# Point mutations in a minibinder against a bacterial DUF1579 domain-containing protein

Target sequence: MTKQSLEQSQAEGGLHHQLSKLVGEWEGVTRTWFEPETLEDESVWRGTIRPVLGGRFVVHEYEGSFKGKPLAGMAIYGYHLDPERYETAWVDSFHTGTGIMFFTGSRGSQGYAVQGSYAAPSGPPWGWRTEIHQPEPDRLLITHYNIPPEGQGPETKAVETDYRRRAPSR

Starting binder: MKLSELFDKYSAEIQKAEDEGKSDDEVFEVLKEKTRLLYRYAKKAKNPVLKLAAVMTVITALIFMFGFELSPDFGLAD

A model of the two together, with the target as the first chain:
């Protein structure tokens, strides 16, 4: 695959064009697990995804709750043309506290998928993987996985947001 | 005891400390003790790494619920 210019990437079939399909007003249910087989929380979240900087990025801003306590977050989703990788910066009042997490992911057939790491209270850092999948124009799935340190075990699903595109309000 | 039940139990114990008017430092010490107990719980599990993954999420949730930050000063190392 040859590298794309921004113009080529924004055209039909390009990866910035695919990012632009995320744009919209979204509302849906976010599910949180502590353990794979036990749903711990299920609550309604709302978000907007909008293009910024001439379509170089999209910004996702959202509000929700966990067990009744309000939370909010913001993410930048992008495709970095020169190294040919997805990049994400993420802040969330629950998941990142006052930190900013940075994620990268190789371009692949699986769509938008990125991984970063975070410090544990003890031992080596853990991984955190985010997938964004749009099975239909009006449905958007954002799934987060917790990844133990290299070689220590399988990833587990921690959070899943199942968004539907909001009807335009008057 | 399942982690969902431990979360509820420890949340209630931390909330009780707040309700009794304990200082932020005293409440934080309660949180740190519960996170230590959660690490011990994970170490004793049949699959400690898998259970530790779940415990990390529980600790993050407790920190969120009570407005603290995860830091090296949590004293969770053995």
């Amino acid at each position: 695959m040859t590298k794309q210019s921004l113009e080529q990437s924004q055209a039909e079939g390009g990866l910035h064009h695919q990012l632009s399909k995320l744009v919209g007003e979204w509302e849906g249910v976010t599910r949180t697990w502590f353990e794979p087989e036990t749903l711990e929380d299920e609550s309604v979240w709302r978000g907007t995804i909008r293009p910024v900087l001439g379509g170089r990025f999209v910004v996702h801003e959202y509000e929700g709750s966990f067990k009744g306590k309000p939370l909010a977050g913001m993410a930048i989703y992008g495709y970095h043309l020169d190294p040919e990788r997805y990049e994400t910066a993420w802040v969330d009042s629950f998941h990142t506290g006052t930190g900013i997490m940075f994620f990268t992911g190789s371009r692949g057939s699986q769509g938008y998928a990125v991984q970063g790491s975070y410090a544990a209270p003890s031992g080596p850092p853990w991984g955190w993987r985010t997938e964004i999948h749009q099975p239909e124009p009006d449905r958007l799935l954002i799934t987060h996985y917790n990844i133990p340190p290299e070689g220590q075990g399988p990833e587990t699903k921690a959070v899943e947001t199942d968004y539907r595109r909001r009807a335009p309000s008057r | 005891m399942k982690l969902s039940e431990l979360f509820d139990k420890y949340s209630a114990e931390i909330q009780k400390a707040e309700d009794e008017g304990k200082s932020d430092d005293e409440v934080f010490e309660v949180l740190k003790e519960k996170t230590r107990l959660l690490y011990r719980y994970a170490k004793k599990a049949k699959n400690p790494v898998l259970k530790l993954a779940a415990v990390m999420t529980v600790i993050t949730a407790l920190i969120f619920m009570f407005g603290f930050e995860l830091s090296p000063d949590f004293g969770l190392a053995d």

All structures and outcomes below reflect a computational view of the interface, not laboratory measurement.

## 1. L52Y

Leu52, in the binder's third helix, lay against the target's Trp126. Relative to the starting design, which served as the template, the computed effect of L52Y on binding was negative. The tyrosine only grazed target Ser122 and Gln152. Losing the tryptophan contact probably outweighed a new hydrogen bond from binder Thr57 to target Asn146.

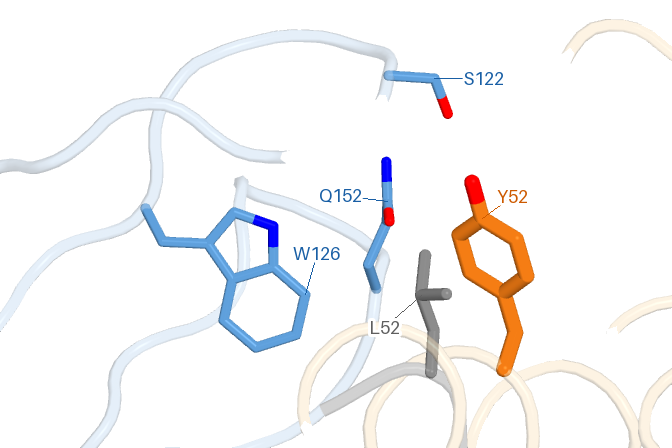
L52Y near target Ser122, Trp126 and Gln152, with the old side chain gray, the new one orange and target residues blue. Here and below, any dashes link polar atoms that lie close in one sampled model; a bond that most other predictions lack is treated as absent in the text.

## 2. M56L

Met56, one turn along, touched target Pro121. Of the template and the M56L candidate, the template was by far the better predicted binder. No reliable complex emerged, perhaps because branched leucine lacks methionine's reach and flexibility.

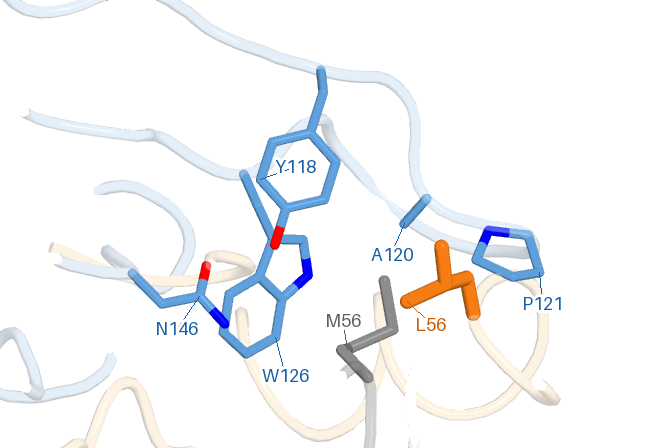
M56L overlaid on the template's pose, near target Tyr118, Pro121 and Trp126.

## 3. A61I

Ala61 of the same helix nestled among target Phe34, Phe66 and Phe94. In the A61I candidate, predicted recognition of the target was much poorer. Its placement was uncertain, suggesting that this aromatic cluster had little room for a larger side chain.

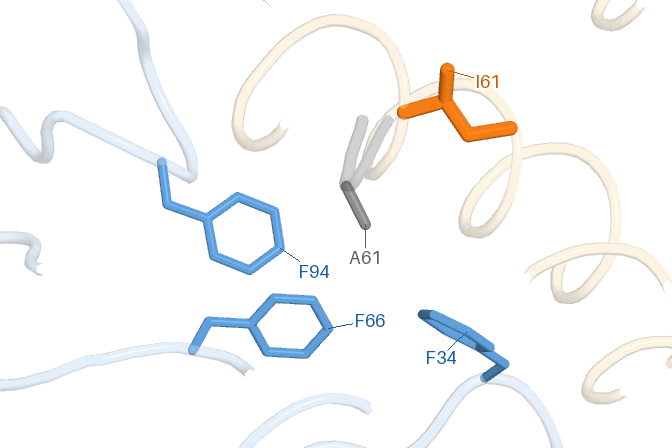
A61I overlaid on the template's pose, among target Phe34, Phe66 and Phe94.

## 4. T57W

Thr57, also in the third helix, rested on target Phe34. With T57W, the expected result was a large loss of binding. The candidate had no dependable pose, possibly because the broad, rigid indole could not fit beside that ring.

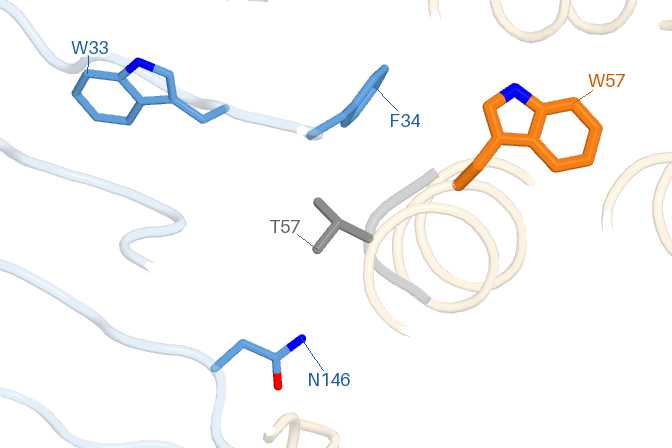
T57W overlaid on the template's pose, near target Trp33, Phe34 and Asn146.

## 5. A61S

This mutation put serine in place of the alanine facing the target's three phenylalanines. Predicted binding strength shrank sharply, and no convincing complex formed. A hydroxyl would find few hydrogen-bond partners among these rings, so, taken with A61I, the site appeared to need a residue both small and nonpolar.

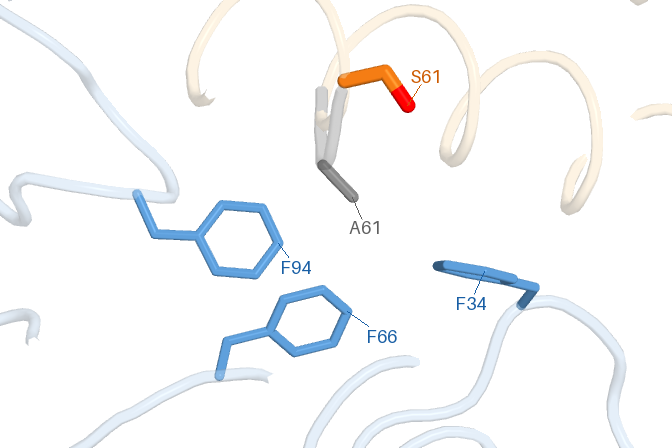
A61S overlaid on the template's pose, among target Phe34, Phe66 and Phe94.

## 6. L76R

Leu76, in the binder's C-terminal loop, contacted target Pro121. The computed effect of L76R on binding was strongly negative. The binder could not be placed with confidence, and a charged group may have been a poor substitute for leucine against the proline ring.

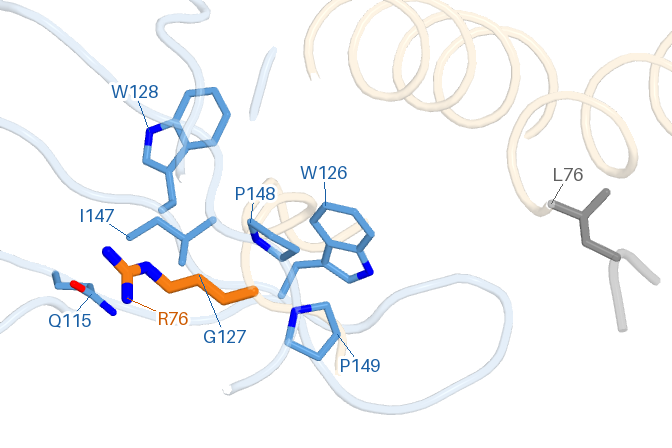
L76R overlaid on the template's pose, near target Trp126, Trp128 and Pro148.

## 7. L70P

Leu70, earlier in that loop, had no consistent contact with the target. Between the template and L70P, the predictions greatly favored the template. The candidate yielded no trustworthy pose, which the leucine's contacts did not explain.

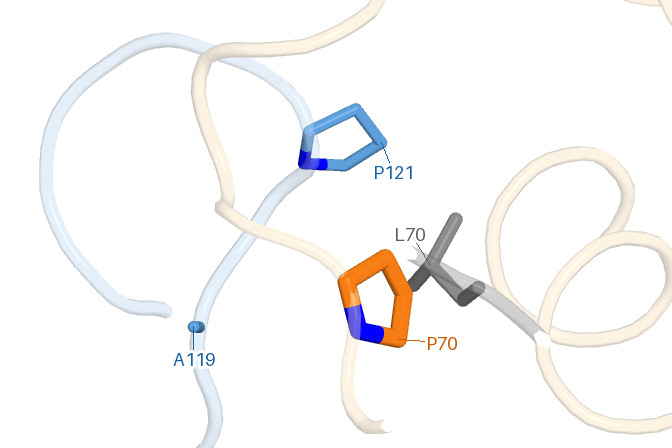
L70P overlaid on the template's pose, near target Ala119 and Pro121.

## 8. F7S

Phe7, in the binder's first helix, leaned on target Phe34 and Lys67. With F7S, modelled recognition of the target was far weaker, and the binding mode was unresolved. Serine presumably left bare the surface that the ring had covered.

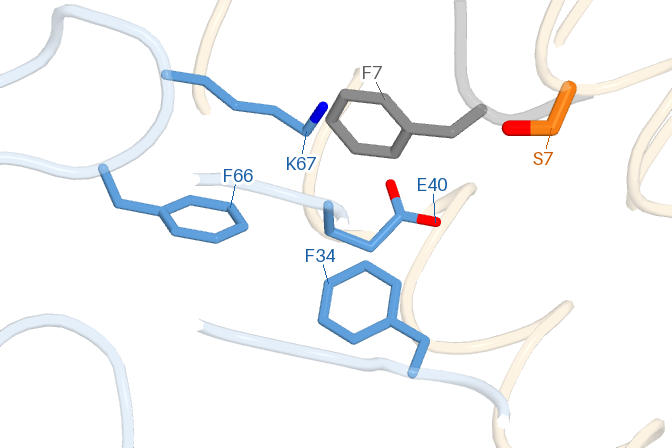
F7S with target Phe34, Glu40, Phe66 and Lys67.

## 9. F7R

The same phenylalanine, between target Phe34 and Lys67, was next changed to arginine. The predicted result was a severe loss of binding, again without a credible pose. Positive charge near Lys67 may have contributed, but the shared loss of the aromatic ring was the simpler explanation for both mutations.

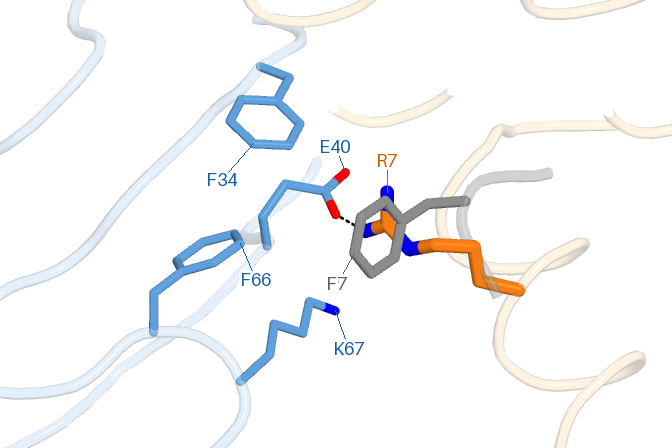
F7R with target Phe34, Glu40, Phe66 and Lys67.

## 10. E69D

Glu69, in the binder's C-terminal loop, lay against target Thr98 and hydrogen-bonded to it. For E69D, the expected strength of binding fell steeply. No pose was well supported. Aspartate keeps the charge but is one methylene shorter, so reach probably mattered.

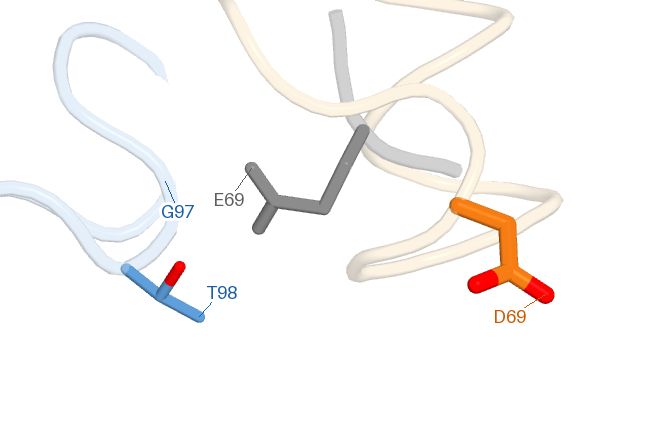
E69D overlaid on the template's pose, near target Gly97 and Thr98.

## 11. T57R

Here arginine replaced Thr57, whose partner was target Phe34. The computed effect on binding was positive, and the candidate became the template. Arg57 kept Phe34, reached target Trp128 and Ala158, and hydrogen-bonded to the backbone of Trp33. Binder Met65 also gained target Lys67, while Leu76 left Pro121. A long, flexible chain with a polar tip apparently suited a space that tryptophan had not.

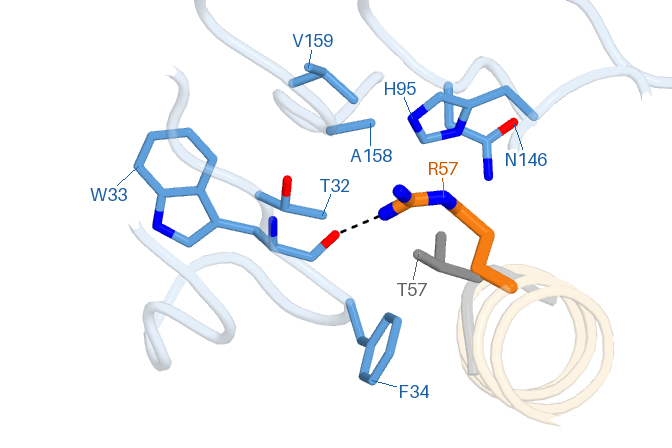
T57R with target Trp33, Phe34, His95 and Ala158.

## 12. R57K

The newly introduced Arg57, touching target Phe34, Trp128 and Ala158 and bonded to the Trp33 backbone, was changed to lysine. The template was much the better predicted binder, and the candidate's pose was indeterminate. On this template, positive charge alone seemed insufficient, perhaps because lysine lacks arginine's flat, multiply hydrogen-bonding tip.

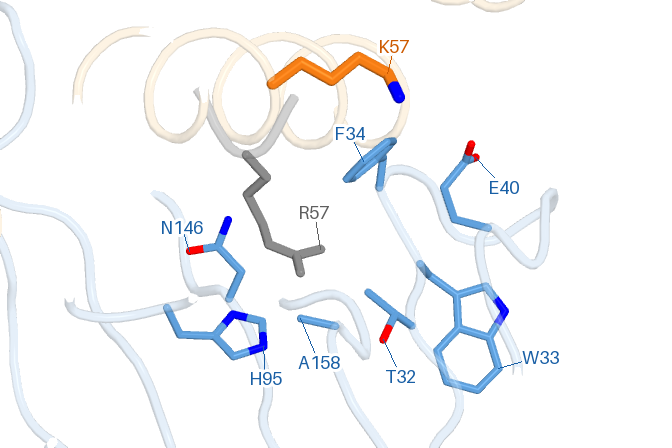
R57K overlaid on the template's pose, near target Trp33, Phe34 and Ala158.

## 13. L70P

Leu70, still without a stable partner, was again changed to proline, now alongside Arg57. Predicted recognition of the target was better, and this candidate became the template.

Binder Pro70 met target Gly97, and Glu69 added a hydrogen bond to the target's Thr98 backbone. Binder Val49 gained target Trp126, Met56 moved from Pro121 to Tyr118, and Met65 lost Lys67. Proline may have stiffened the loop in a useful shape. Since only T57R distinguished this candidate from candidate 7, the benefit appeared to depend on the residue at position 57.

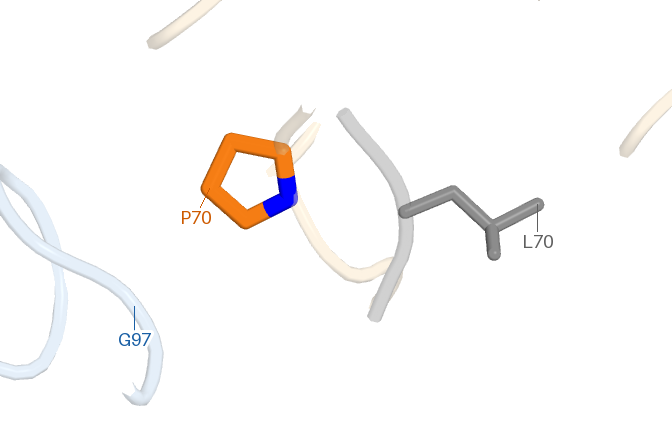
L70P beside target Gly97.

## 14. A54R

Ala54, in the third helix, sat against target Glu35. The modelled result of A54R was a large loss of binding. The arginine formed a salt bridge with Glu35 and touched target Pro36, but the pose shifted. The binder's first helix gained contacts with target Phe66, Lys67 and Lys69, while binder Val49 and Leu52 lost Trp126 and Tyr39 lost Pro121. The new interactions apparently could not repay that lost hydrophobic packing.

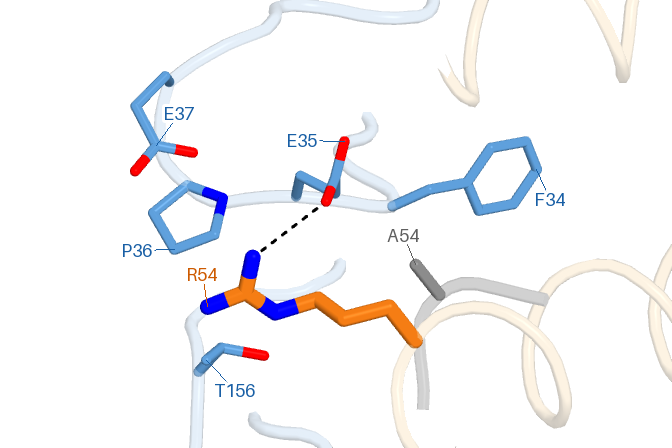
A54R with target Phe34, Glu35 and Pro36.

## 15. A53F

The neighboring Ala53 faced target Trp126. With A53F, predicted binding strength persisted almost unchanged, and the template was kept. The ring retained Trp126 and added target Asn146, Ile147 and Pro148. However, binder Val49 lost Trp126, Met56 traded Tyr118 for Pro121, and Arg57 lost a hydrogen bond to His95, so gains and losses plausibly cancelled.

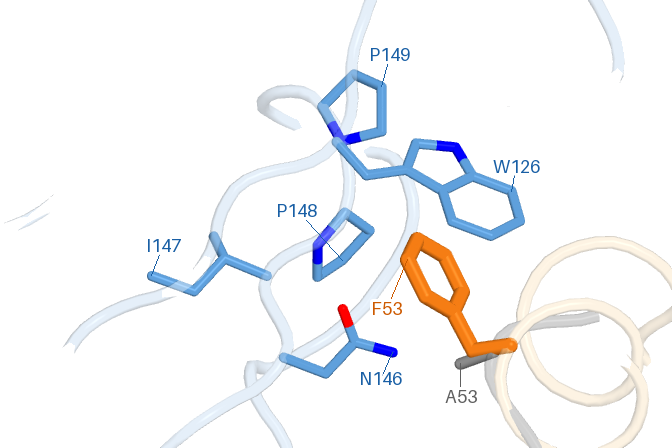
A53F with target Trp126, Asn146, Ile147 and Pro148.

## 16. R57K

In the Pro70 template, Arg57 touched target Phe34, Trp128 and Ala158 and hydrogen-bonded to His95 and the Ala158 backbone. The computed effect of R57K on binding was essentially flat, and the template remained. Lysine preserved only the Phe34 and Ala158 contacts. Given candidate 12, Pro70 may have steadied the interface enough to make arginine's hydrogen bonds dispensable.

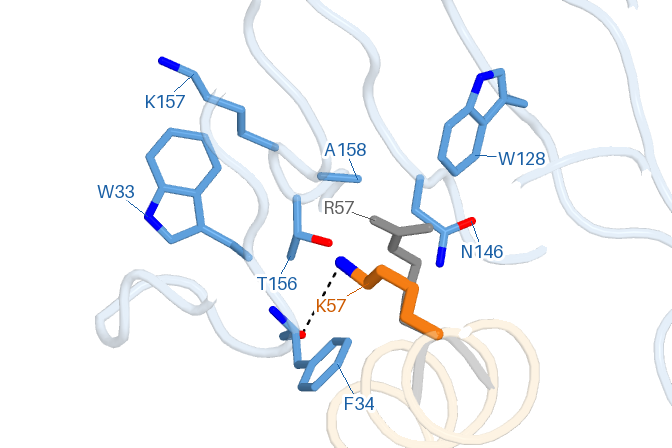
R57K with target Phe34, Trp128 and Ala158.

## The resulting design and the target's preferences

The best design carried T57R and L70P. It had a confidently modelled interface and was predicted to bind far better than the starting design.

Final binder: MKLSELFDKYSAEIQKAEDEGKSDDEVFEVLKEKTRLLYRYAKKAKNPVLKLAAVMRVITALIFMFGFEPSPDFGLAD

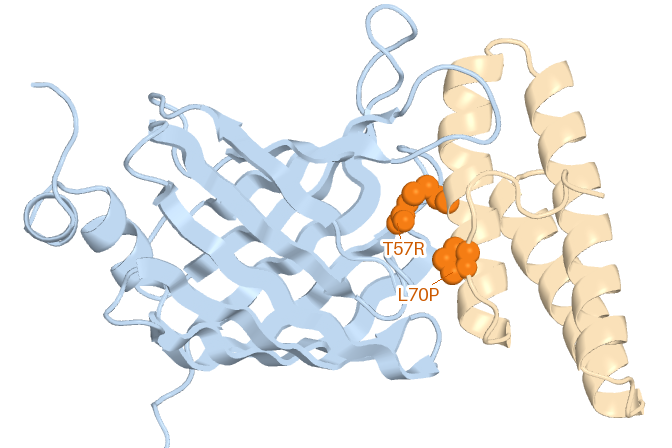
The final complex, with the target pale blue, the binder pale orange and the side chains changed from the start shown as orange spheres.

The predictions favored close, nonpolar contact with two aromatic regions of the target. Around Phe34, Phe66 and Phe94, they preferred an aromatic ring at binder position 7 and alanine at 61, supported by Val58, Thr60, Phe64 and Met65, which were never varied. Around the target's Trp126, they preferred leucine at 52 and methionine at 56, while 53 accepted alanine or phenylalanine.

Between these regions, binder position 57 favored a long, flexible, basic residue, with arginine more dependable than lysine. In the C-terminal loop, the predictions favored glutamate at 69 to reach target Thr98, leucine over arginine at 76, and proline at 70 when 57 was arginine or lysine.

They disfavored bulk or polarity at 61, tryptophan at 57, loss of the ring at 7, and arginine at 54, where a new salt bridge came with a displaced pose.